# Remodelling a nanobody paratope against the mixed surface of YciN

## The chemical problem

The target was protein YciN from Erwiniaceae, possibly only one domain of it:

Target sequence: MSQQQAVNREHLLALAREMIVNHPDYFTGLSVDDVEQKGDVLVFRGNYYLDDQGLATAKSTTVFNVYKALAVNLSARYRLEK

The starting binder was a nanobody, numbered here sequentially along the chain rather than by an antibody scheme:

Starting binder: QVQLVESGGGLVQAGGSLRLSCAASGSISSINLMGWYRQAPGKQRELVAAIFSMGFAKYADSVKGRFTISRDNAKNTVYLQMNSLKPGDTAVYYCNLQQLYTSYIENYWGQGTQVTVSS

Predicted starting complex, target first:
């Protein structure tokens, strides 16, 4: 059963942004724009730094890895209030 | 290895619709991006639409409102519903899969399916 505290979208994004700027692989411009609840897991979205052809770059892998860390950490304690 | 199987191309009159499908098989990462690119004769290949394994989609401006990308993650299959087709949409449409790993990206392309829109 979930032990998650329900919080609003703006609060979750603020928590996520704090974690982002403290992440070891942080680069200027790395951020998050939105969050969704999918089951028991939070899914974060933002700029994935695709190139002009829509292809992933090295920054894209960093974004995906950071968003995975956000989801693991924040889903353990929070859920998006409905 | 990954294999991409495309279907759904063909000839259609302007204003018509087509639905493209692309199924990926093999070792598929949980973090991936699937999409459709197109290339008309004498032009550079361009992104049409892409959708992340987490469901976020991006569209080229030229197809917004007319095309819809969707995916079935259980089948690793991406679909492109193309409505209100125009002669300018005529191109070979390529399925693309990009698999993101910690330090590298795998990139796979289908063989392409022809879409021809007659006026």
């Amino acid at each position: 059963m979930s032990q998650q505290q329900a919080v609003n979208r703006e609060h979750l994004l603020a928590l996520a942004r704090e974690m982002i700027v403290n992440h070891p692989d942080y680069f200027t411009g790395l951020s998050v724009d939105d969050v969704e609840q999918k089951g028991d897991v939070l899914v974060f979205r933002g700029n994935y730094y695709l190139d002009d052809q829509g292809l992933a770059t090295a920054k894209s892998t960093t974004v995906f890895n950071v968003y995975k860390a956000l989801a693991v950490n924040l889903s353990a304690r929070y859920r998006l209030e409905k | 290895q990954v294999q991409l199987v495309e279907s759904g191309g063909g000839l259609v009159q302007a204003g018509g619709s087509l639905r493209l499908s692309c199924a990926a098989s093999g070792s598929i990462s949980s973090i991936n991006l699937m999409g459709w690119y197109r290339q008309a004769p004498g032009k550079q290949r361009e992104l049409v639409a892409a959708i992340f394994s987490m469901g976020f989609a991006k569209y080229a401006d030229s197809v917004k409102g007319r095309f819809t990308i969707s995916r079935d993650n259980a089948k690793n299959t991406v679909y492109l519903q193309m409505n209100s087709l125009k002669p300018g949409d005529t191109a070979v449409y390529y399925c693309n899969l990009q698999q993101l790993y910690t330090s590298y990206i795998e990139n796979y392309w289908g063989q392409g399916t022809q879409v021809t829109v007659s006026s």

The site on the target combined three kinds of surface. A helix presented F64, Y67 and K68, with the small residues A58 and T61 beside them. Neighbouring strands offered V43 and F44 among the charged residues E36, K38 and R45. Loops supplied Y48, L50 and L55, together with exposed backbone around Q53 to A56. A binder therefore had to cover greasy and aromatic patches without stranding charges or unpaired backbone groups.

In the starting model, the binder's I31 and F52 lay against the target's F64, F56 covered R45 and Y48, and L100 and I105 met the helix. The side chains of Y37 and Q98 hydrogen-bonded to loop backbone. All structures and outcomes in this chapter are computed predictions; no assay was run. Each round modified the incumbent, which was replaced only when a variant was predicted to bind better.

## T102P + Y104G

Two CDR3 replacements came first. T102 had only grazed the target's T61 and N65, and Y104 had only grazed T61. Together, T102P + Y104G was predicted to be binding-neutral, so the incumbent stayed. P102 kept the same marginal contacts and G104 had none that persisted. L100 and I105 also lost their packing on T61. The likely reason for so small an effect is that neither original side chain had much contact to lose.

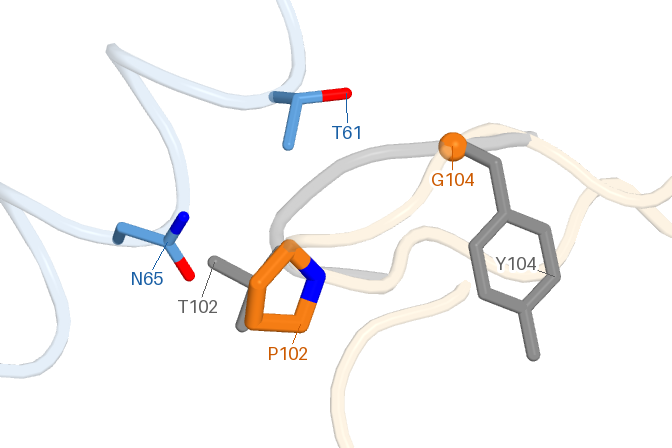
Close-up of T102P + Y104G near T61 and N65 of the target, with the old side chains gray, the new ones orange and the target's residues blue. The close-ups each come from a single predicted structure, whose polar contacts are dashed; the text goes by what most predictions agree on, which may be fewer bonds.

## F56N + A57D

This round changed adjacent CDR2 residues. F56 had packed on the target's R45 and Y48, whereas A57 had made no lasting contact. With F56N + A57D, the predicted affinity of the binder for the target rose by a large margin, and both replacements were carried forward. The side chain of N56 hydrogen-bonded to the backbone of F44 while packing on V43 and Y48. D57 formed a salt bridge with R45, and its backbone hydrogen-bonded to Y48. Polar and charge pairing probably suited this strand edge better than a greasy ring, though the two contributions were not separated.

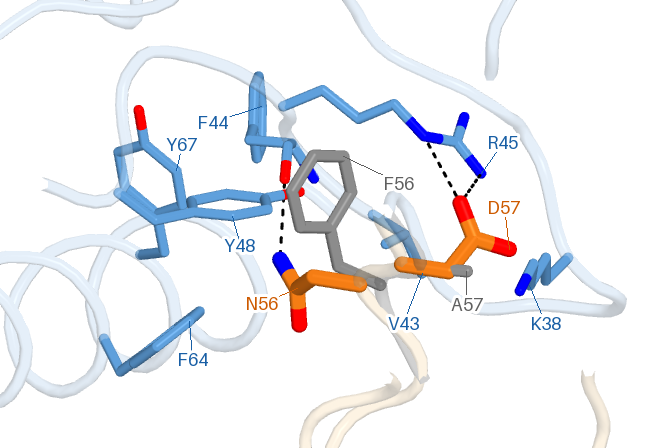
Close-up of F56N + A57D near K38, V43, F44, R45, Y48, F64 and Y67 of the target.

## L100I + Y101A

In CDR3, L100 had packed on T61 and F64 of the target, and Y101 had lightly touched T61. Against the incumbent, the L100I + Y101A variant lost heavily on predicted affinity and was set aside. Yet I100 kept both contacts, A101 still brushed T61, and I105 even gained packing on that residue. The modelled contacts do not explain the loss.

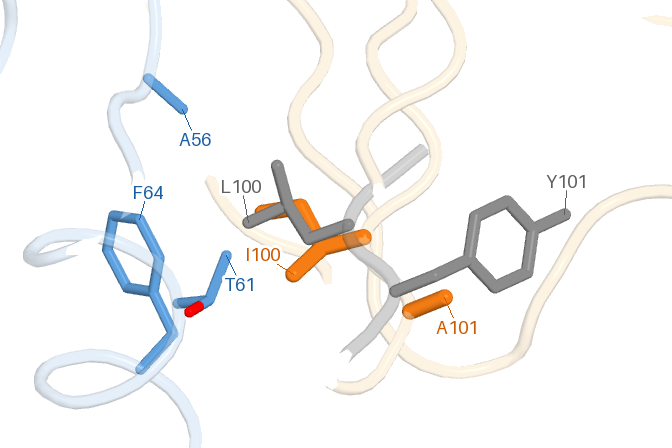
Close-up of L100I + Y101A near A56, T61 and F64 of the target.

## N56Y + D57Y

Both residues introduced at the strand edge were now replaced by tyrosine. N56 had packed on V43 and Y48 and bonded to the backbone of F44; D57 had paired with R45. Relative to the incumbent, N56Y + D57Y was predicted to disfavor complex formation strongly, and it was not kept. The binder shifted on the target, Y56 merely grazed G46, and Y57 found no stable partner. The loss of the salt bridge and of the bond to F44 is a plausible cause.

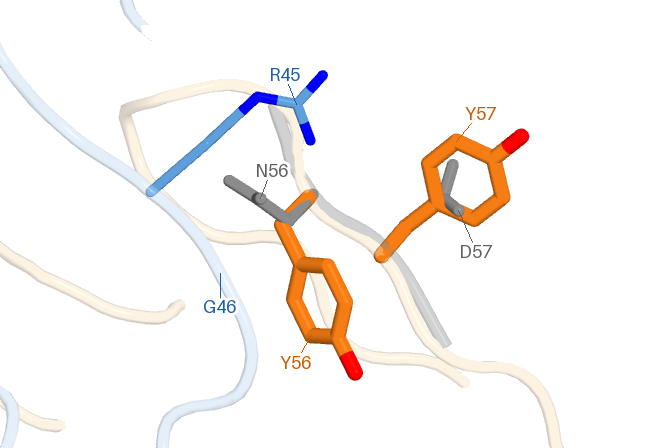
Close-up of N56Y + D57Y near R45 and G46 of the target.

## F52H + Q99N

F52, in CDR2, had packed on the target's F64, while Q99, in CDR3, had no lasting contact. The predicted consequence of F52H + Q99N was strengthened binding, a plain gain, and both replacements joined the incumbent. H52 still lay against F64, N99 remained without a contact, and L100 gave up its packing on T61. Histidine may suit the site because it is aromatic yet more polar than phenylalanine, but a contribution from Q99N cannot be excluded.

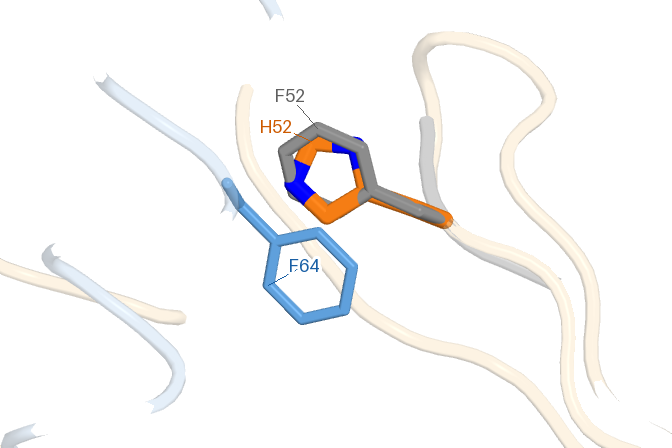
Close-up of F52H near F64 of the target.

## H52W + I105Y

The next pair put larger aromatic residues in two loops. H52 had packed on F64, and I105, in CDR3, on A56 and T57. It was through H52W + I105Y that the binder was modified, and its predicted affinity for the target fell steeply; the incumbent stood. The model gave no placement of either new side chain that could be trusted. Added bulk in contact regions is a reasonable suspect, but the round cannot say which residue was responsible.

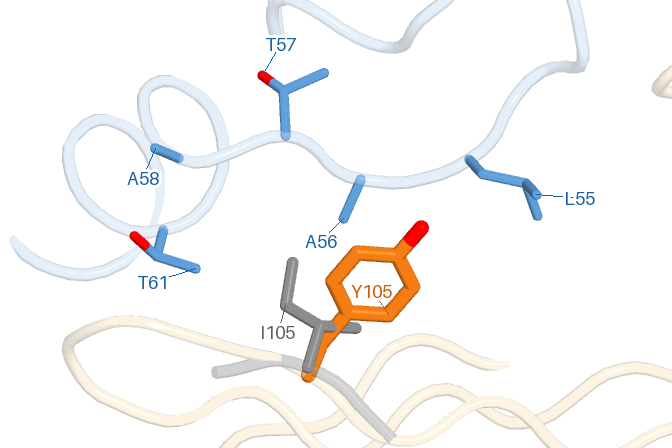
Close-up of I105Y near L55, A56, T57, A58 and T61 of the target.

## I31D

A single CDR1 residue changed here. By this stage I31 only skimmed the target's K68. I31D was predicted to be a gain for binding, of plain size, and D31 was carried forward. The aspartate made no lasting contact in the model, so the benefit did not come from a visible salt bridge. A general attraction between its negative charge and nearby K68 is a possible reason.

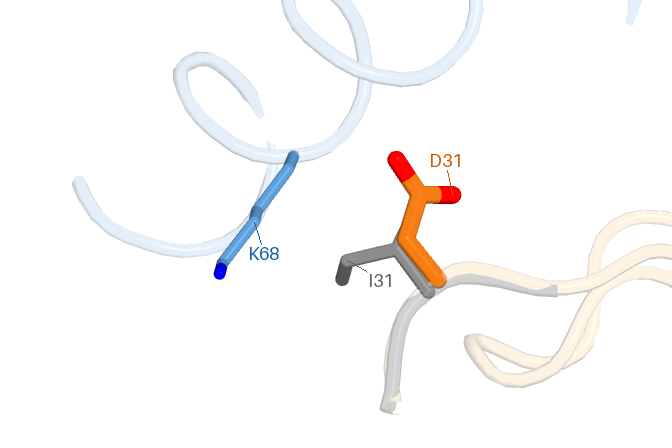
Close-up of I31D near K68 of the target.

## L33F + L100M

L33, in CDR1, and L100, in CDR3, had both packed on the target's F64. With L33F + L100M, the predicted affinity of the binder for the target fell plainly, and neither replacement was kept. F33 reached L50 and A56 as well as F64, while M100 left F64 for A56, S60 and T61. A longer list of contacts was evidently not enough. The larger ring and the more flexible methionine may simply have fitted less well.

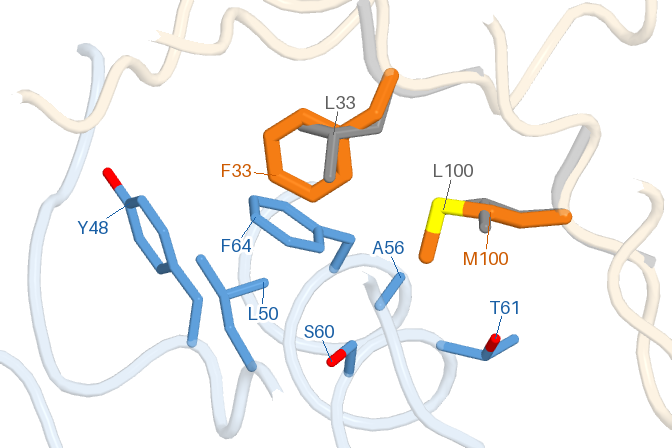
Close-up of L33F + L100M near Y48, L50, A56, S60, T61 and F64 of the target.

## N56D + N96P

N56 now packed on V43, Y48 and F64 and bonded to the backbone of F44. N96, in CDR3, had only light contact with L55. Against the incumbent, the N56D + N96P variant lost by a wide margin on predicted affinity and was dropped. Neither new residue could be placed reliably. The swap of a neutral amide for a charged acid and the stiffness of proline are both candidate causes, and the pair leaves them entangled.

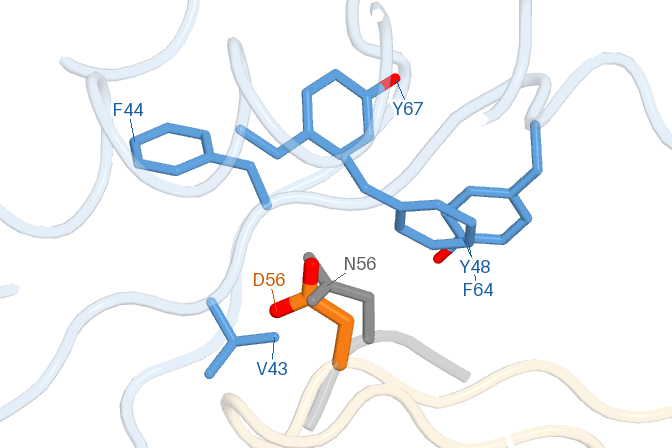
Close-up of N56D near V43, F44, Y48, F64 and Y67 of the target.

## N56Y

This round tested tyrosine at position 56 with D57 left in place. N56 had the same contacts as before, including its side-chain bond to the backbone of F44. Relative to the incumbent, N56Y was predicted to disfavor complex formation strongly, so asparagine remained. Y56 packed on V43, Y48, F64 and Y67, but the bond to F44 vanished. So did the packing of L33 on F64 and the backbone bond from G55 to K38. Extra aromatic contact probably did not repay those losses.

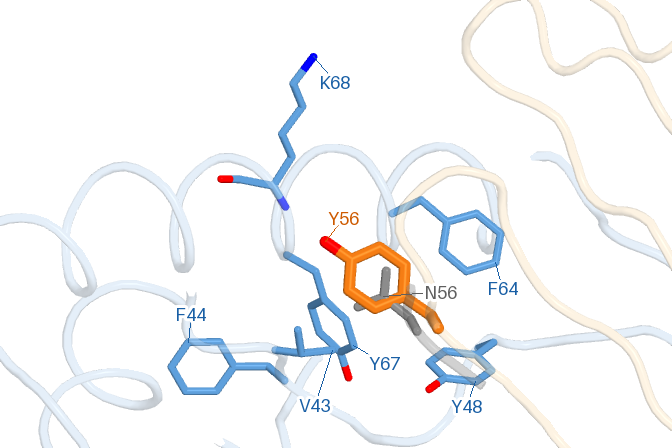
Close-up of N56Y near V43, F44, Y48, F64, Y67 and K68 of the target.

## I51L + M54V

Two greasy CDR2 residues were exchanged for other greasy ones. I51 had lightly touched the target's K38, and M54 had packed on K68. The predicted consequence of I51L + M54V was severely weakened binding, and the incumbent stood. L51 had no stable contact, V54 only skimmed K68, and K58 lost its packing on L50. Valine is shorter than methionine, which may explain the poorer cover of K68, but the blame cannot be divided.

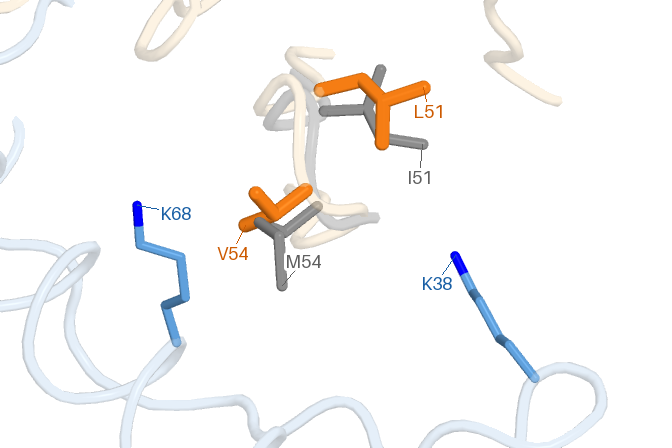
Close-up of I51L + M54V near K38 and K68 of the target.

## I51E

Position 51 was then changed alone, from an isoleucine that just touched K38. It was through I51E that the binder was modified, and its predicted affinity for the target fell sharply; I51 was retained. E51 made no lasting contact, even with K38 nearby. The binder shifted, D31 gained a salt bridge with K68, and L33 lost F64. Since I51 had so little contact to lose, its value may lie in supporting the loop from within, a role poorly suited to a charged residue.

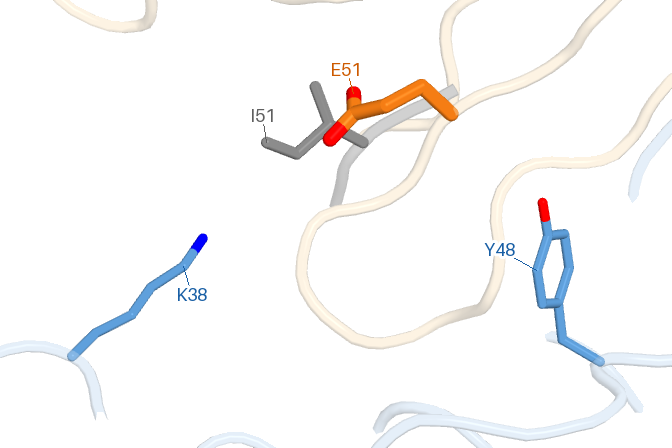
Close-up of I51E near K38 and Y48 of the target.

## L33G

Here the side chain of L33, which had packed on F64, was removed. L33G was predicted to be a loss for binding, of plain size, and leucine stayed. G33 had no stable contact with the target. The missing greasy contact with F64 is the simplest explanation.

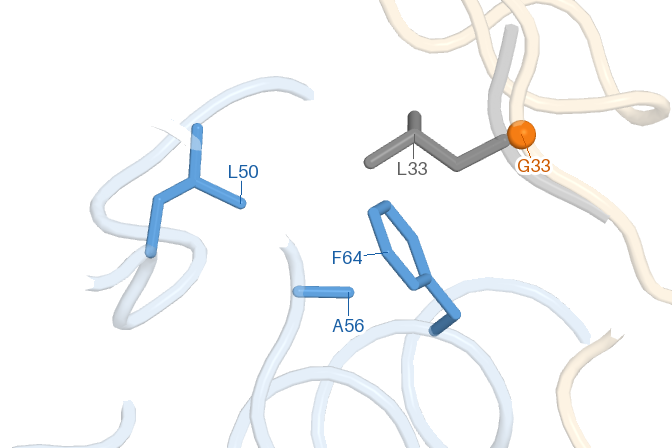
Close-up of L33G near L50, A56 and F64 of the target.

## G55L + Y101W

The backbone of G55 had hydrogen-bonded to K38, and Y101 had grazed T61. With G55L + Y101W, the predicted affinity of the binder for the target dropped greatly, and the pair was rejected. L55 packed on F64, Y67 and K68, D31 paired with K68, and N56 bonded to E36 and K38. However, the G55 bond to K38 and the N56 bond to the backbone of F44 were gone. The new contacts apparently did not compensate, and W101 had no steady one.

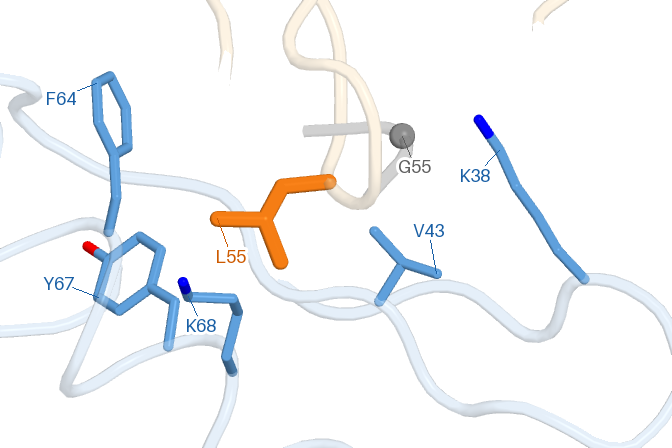
Close-up of G55L near K38, V43, F64, Y67 and K68 of the target.

## H52N + D57Y

H52 had packed on F64. D57 had bridged to K38 and R45, despite lying close to the like-charged E36, and its backbone had bonded to Y48. Against the incumbent, the H52N + D57Y variant lost badly on predicted affinity and was not adopted. N52 still packed on F64, and Y57 packed on and hydrogen-bonded to E36 and R45, but the binder shifted. Neutral tyrosine could not replace the aspartate's salt bridges, a likely part of the loss.

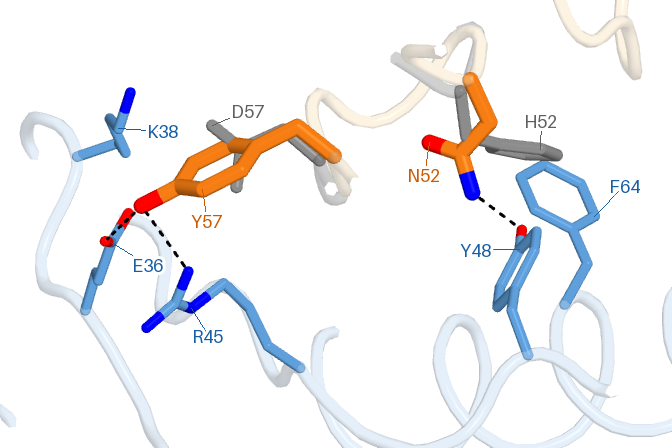
Close-up of H52N + D57Y near E36, K38, R45, Y48 and F64 of the target.

## I51E + Q98L

I51E returned alongside a CDR3 change. Q98 had packed on L55 and A56, with its side chain bonded to the backbone of A56. Relative to the incumbent, I51E + Q98L was predicted to disfavor complex formation strongly, and both original residues stayed. Neither replacement could be placed with confidence. Leucine cannot make glutamine's side-chain hydrogen bond, but I51E alone had already been costly, so the share due to Q98L is unknown.

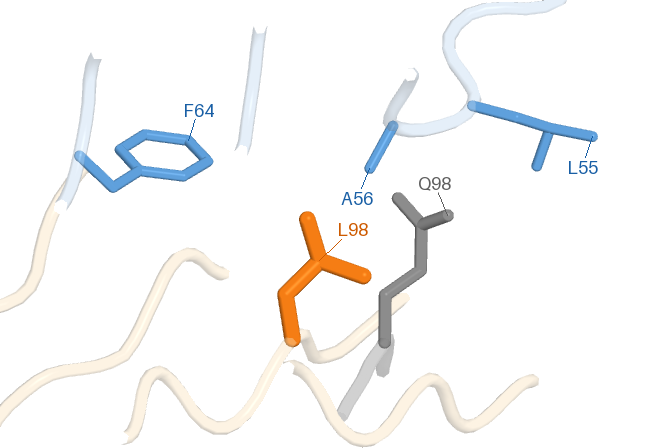
Close-up of Q98L near L55, A56 and F64 of the target.

## I51F + D57S

The last round paired I51, still just touching K38, with D57 and its salt bridges to K38 and R45. The predicted consequence of I51F + D57S was greatly weakened binding, and the incumbent remained. F51 gained no stable contact. S57 preserved the backbone bond to Y48 but not the salt bridges, and L33 lost F64. The missing negative charge is a probable contributor, alongside whatever I51F cost.

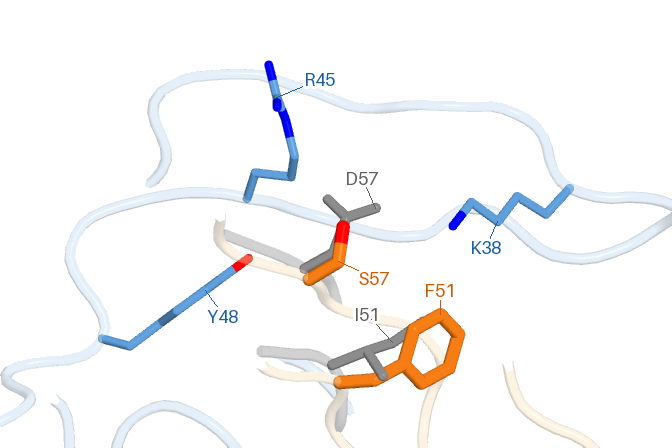
Close-up of I51F + D57S near K38, R45 and Y48 of the target.

## The final design

The best design carried I31D, F52H, F56N, A57D and Q99N, and its predicted binding was far better than that of the start.

Final binder: QVQLVESGGGLVQAGGSLRLSCAASGSISSDNLMGWYRQAPGKQRELVAAIHSMGNDKYADSVKGRFTISRDNAKNTVYLQMNSLKPGDTAVYYCNLQNLYTSYIENYWGQGTQVTVSS

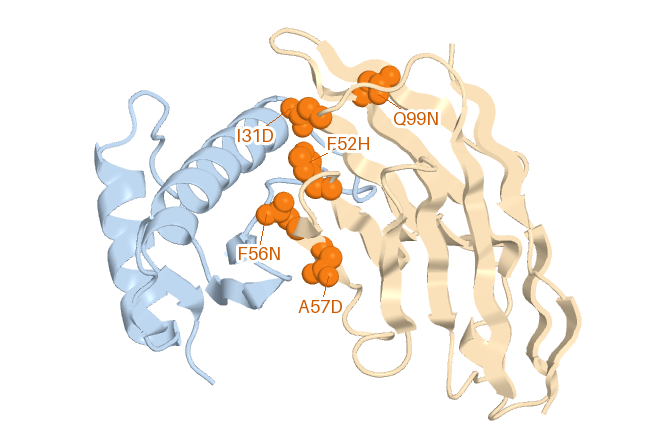
The whole final complex, with the target pale blue, the binder pale orange and the side chains that differ from the start shown as orange spheres.

## What this target wants from a binder

The predictions favored a CDR2 that meets the strand edge with polar and charged groups. Position 56 called for asparagine, small enough to fit and able to bond to the backbone of F44; tyrosine failed there even alone. Position 57 favored aspartate, facing K38 and R45. Every variant that removed it fared much worse, although always with a second replacement. G55 and M54 are best left alone, on evidence that also comes from pairs.

Around F64, the predictions favored leucine at 33, since glycine lost the contact and phenylalanine, tested with L100M, did no better. Histidine at 52 looked preferable to phenylalanine, and aspartate at 31 suited the neighbourhood of K68. I51 should be kept: glutamate alone was costly, and leucine and phenylalanine failed in pairs.

In CDR3, L100, I105 and Q98 formed the contacts with the helix and the loop at L55 and A56, and no variant that changed them was predicted to improve binding. Positions 102 and 104 appeared tolerant. The broader caution is against adding bulk or aromatic surface for its own sake: several variants gained contacts yet were predicted to bind less well, often when a hydrogen bond or salt bridge was lost.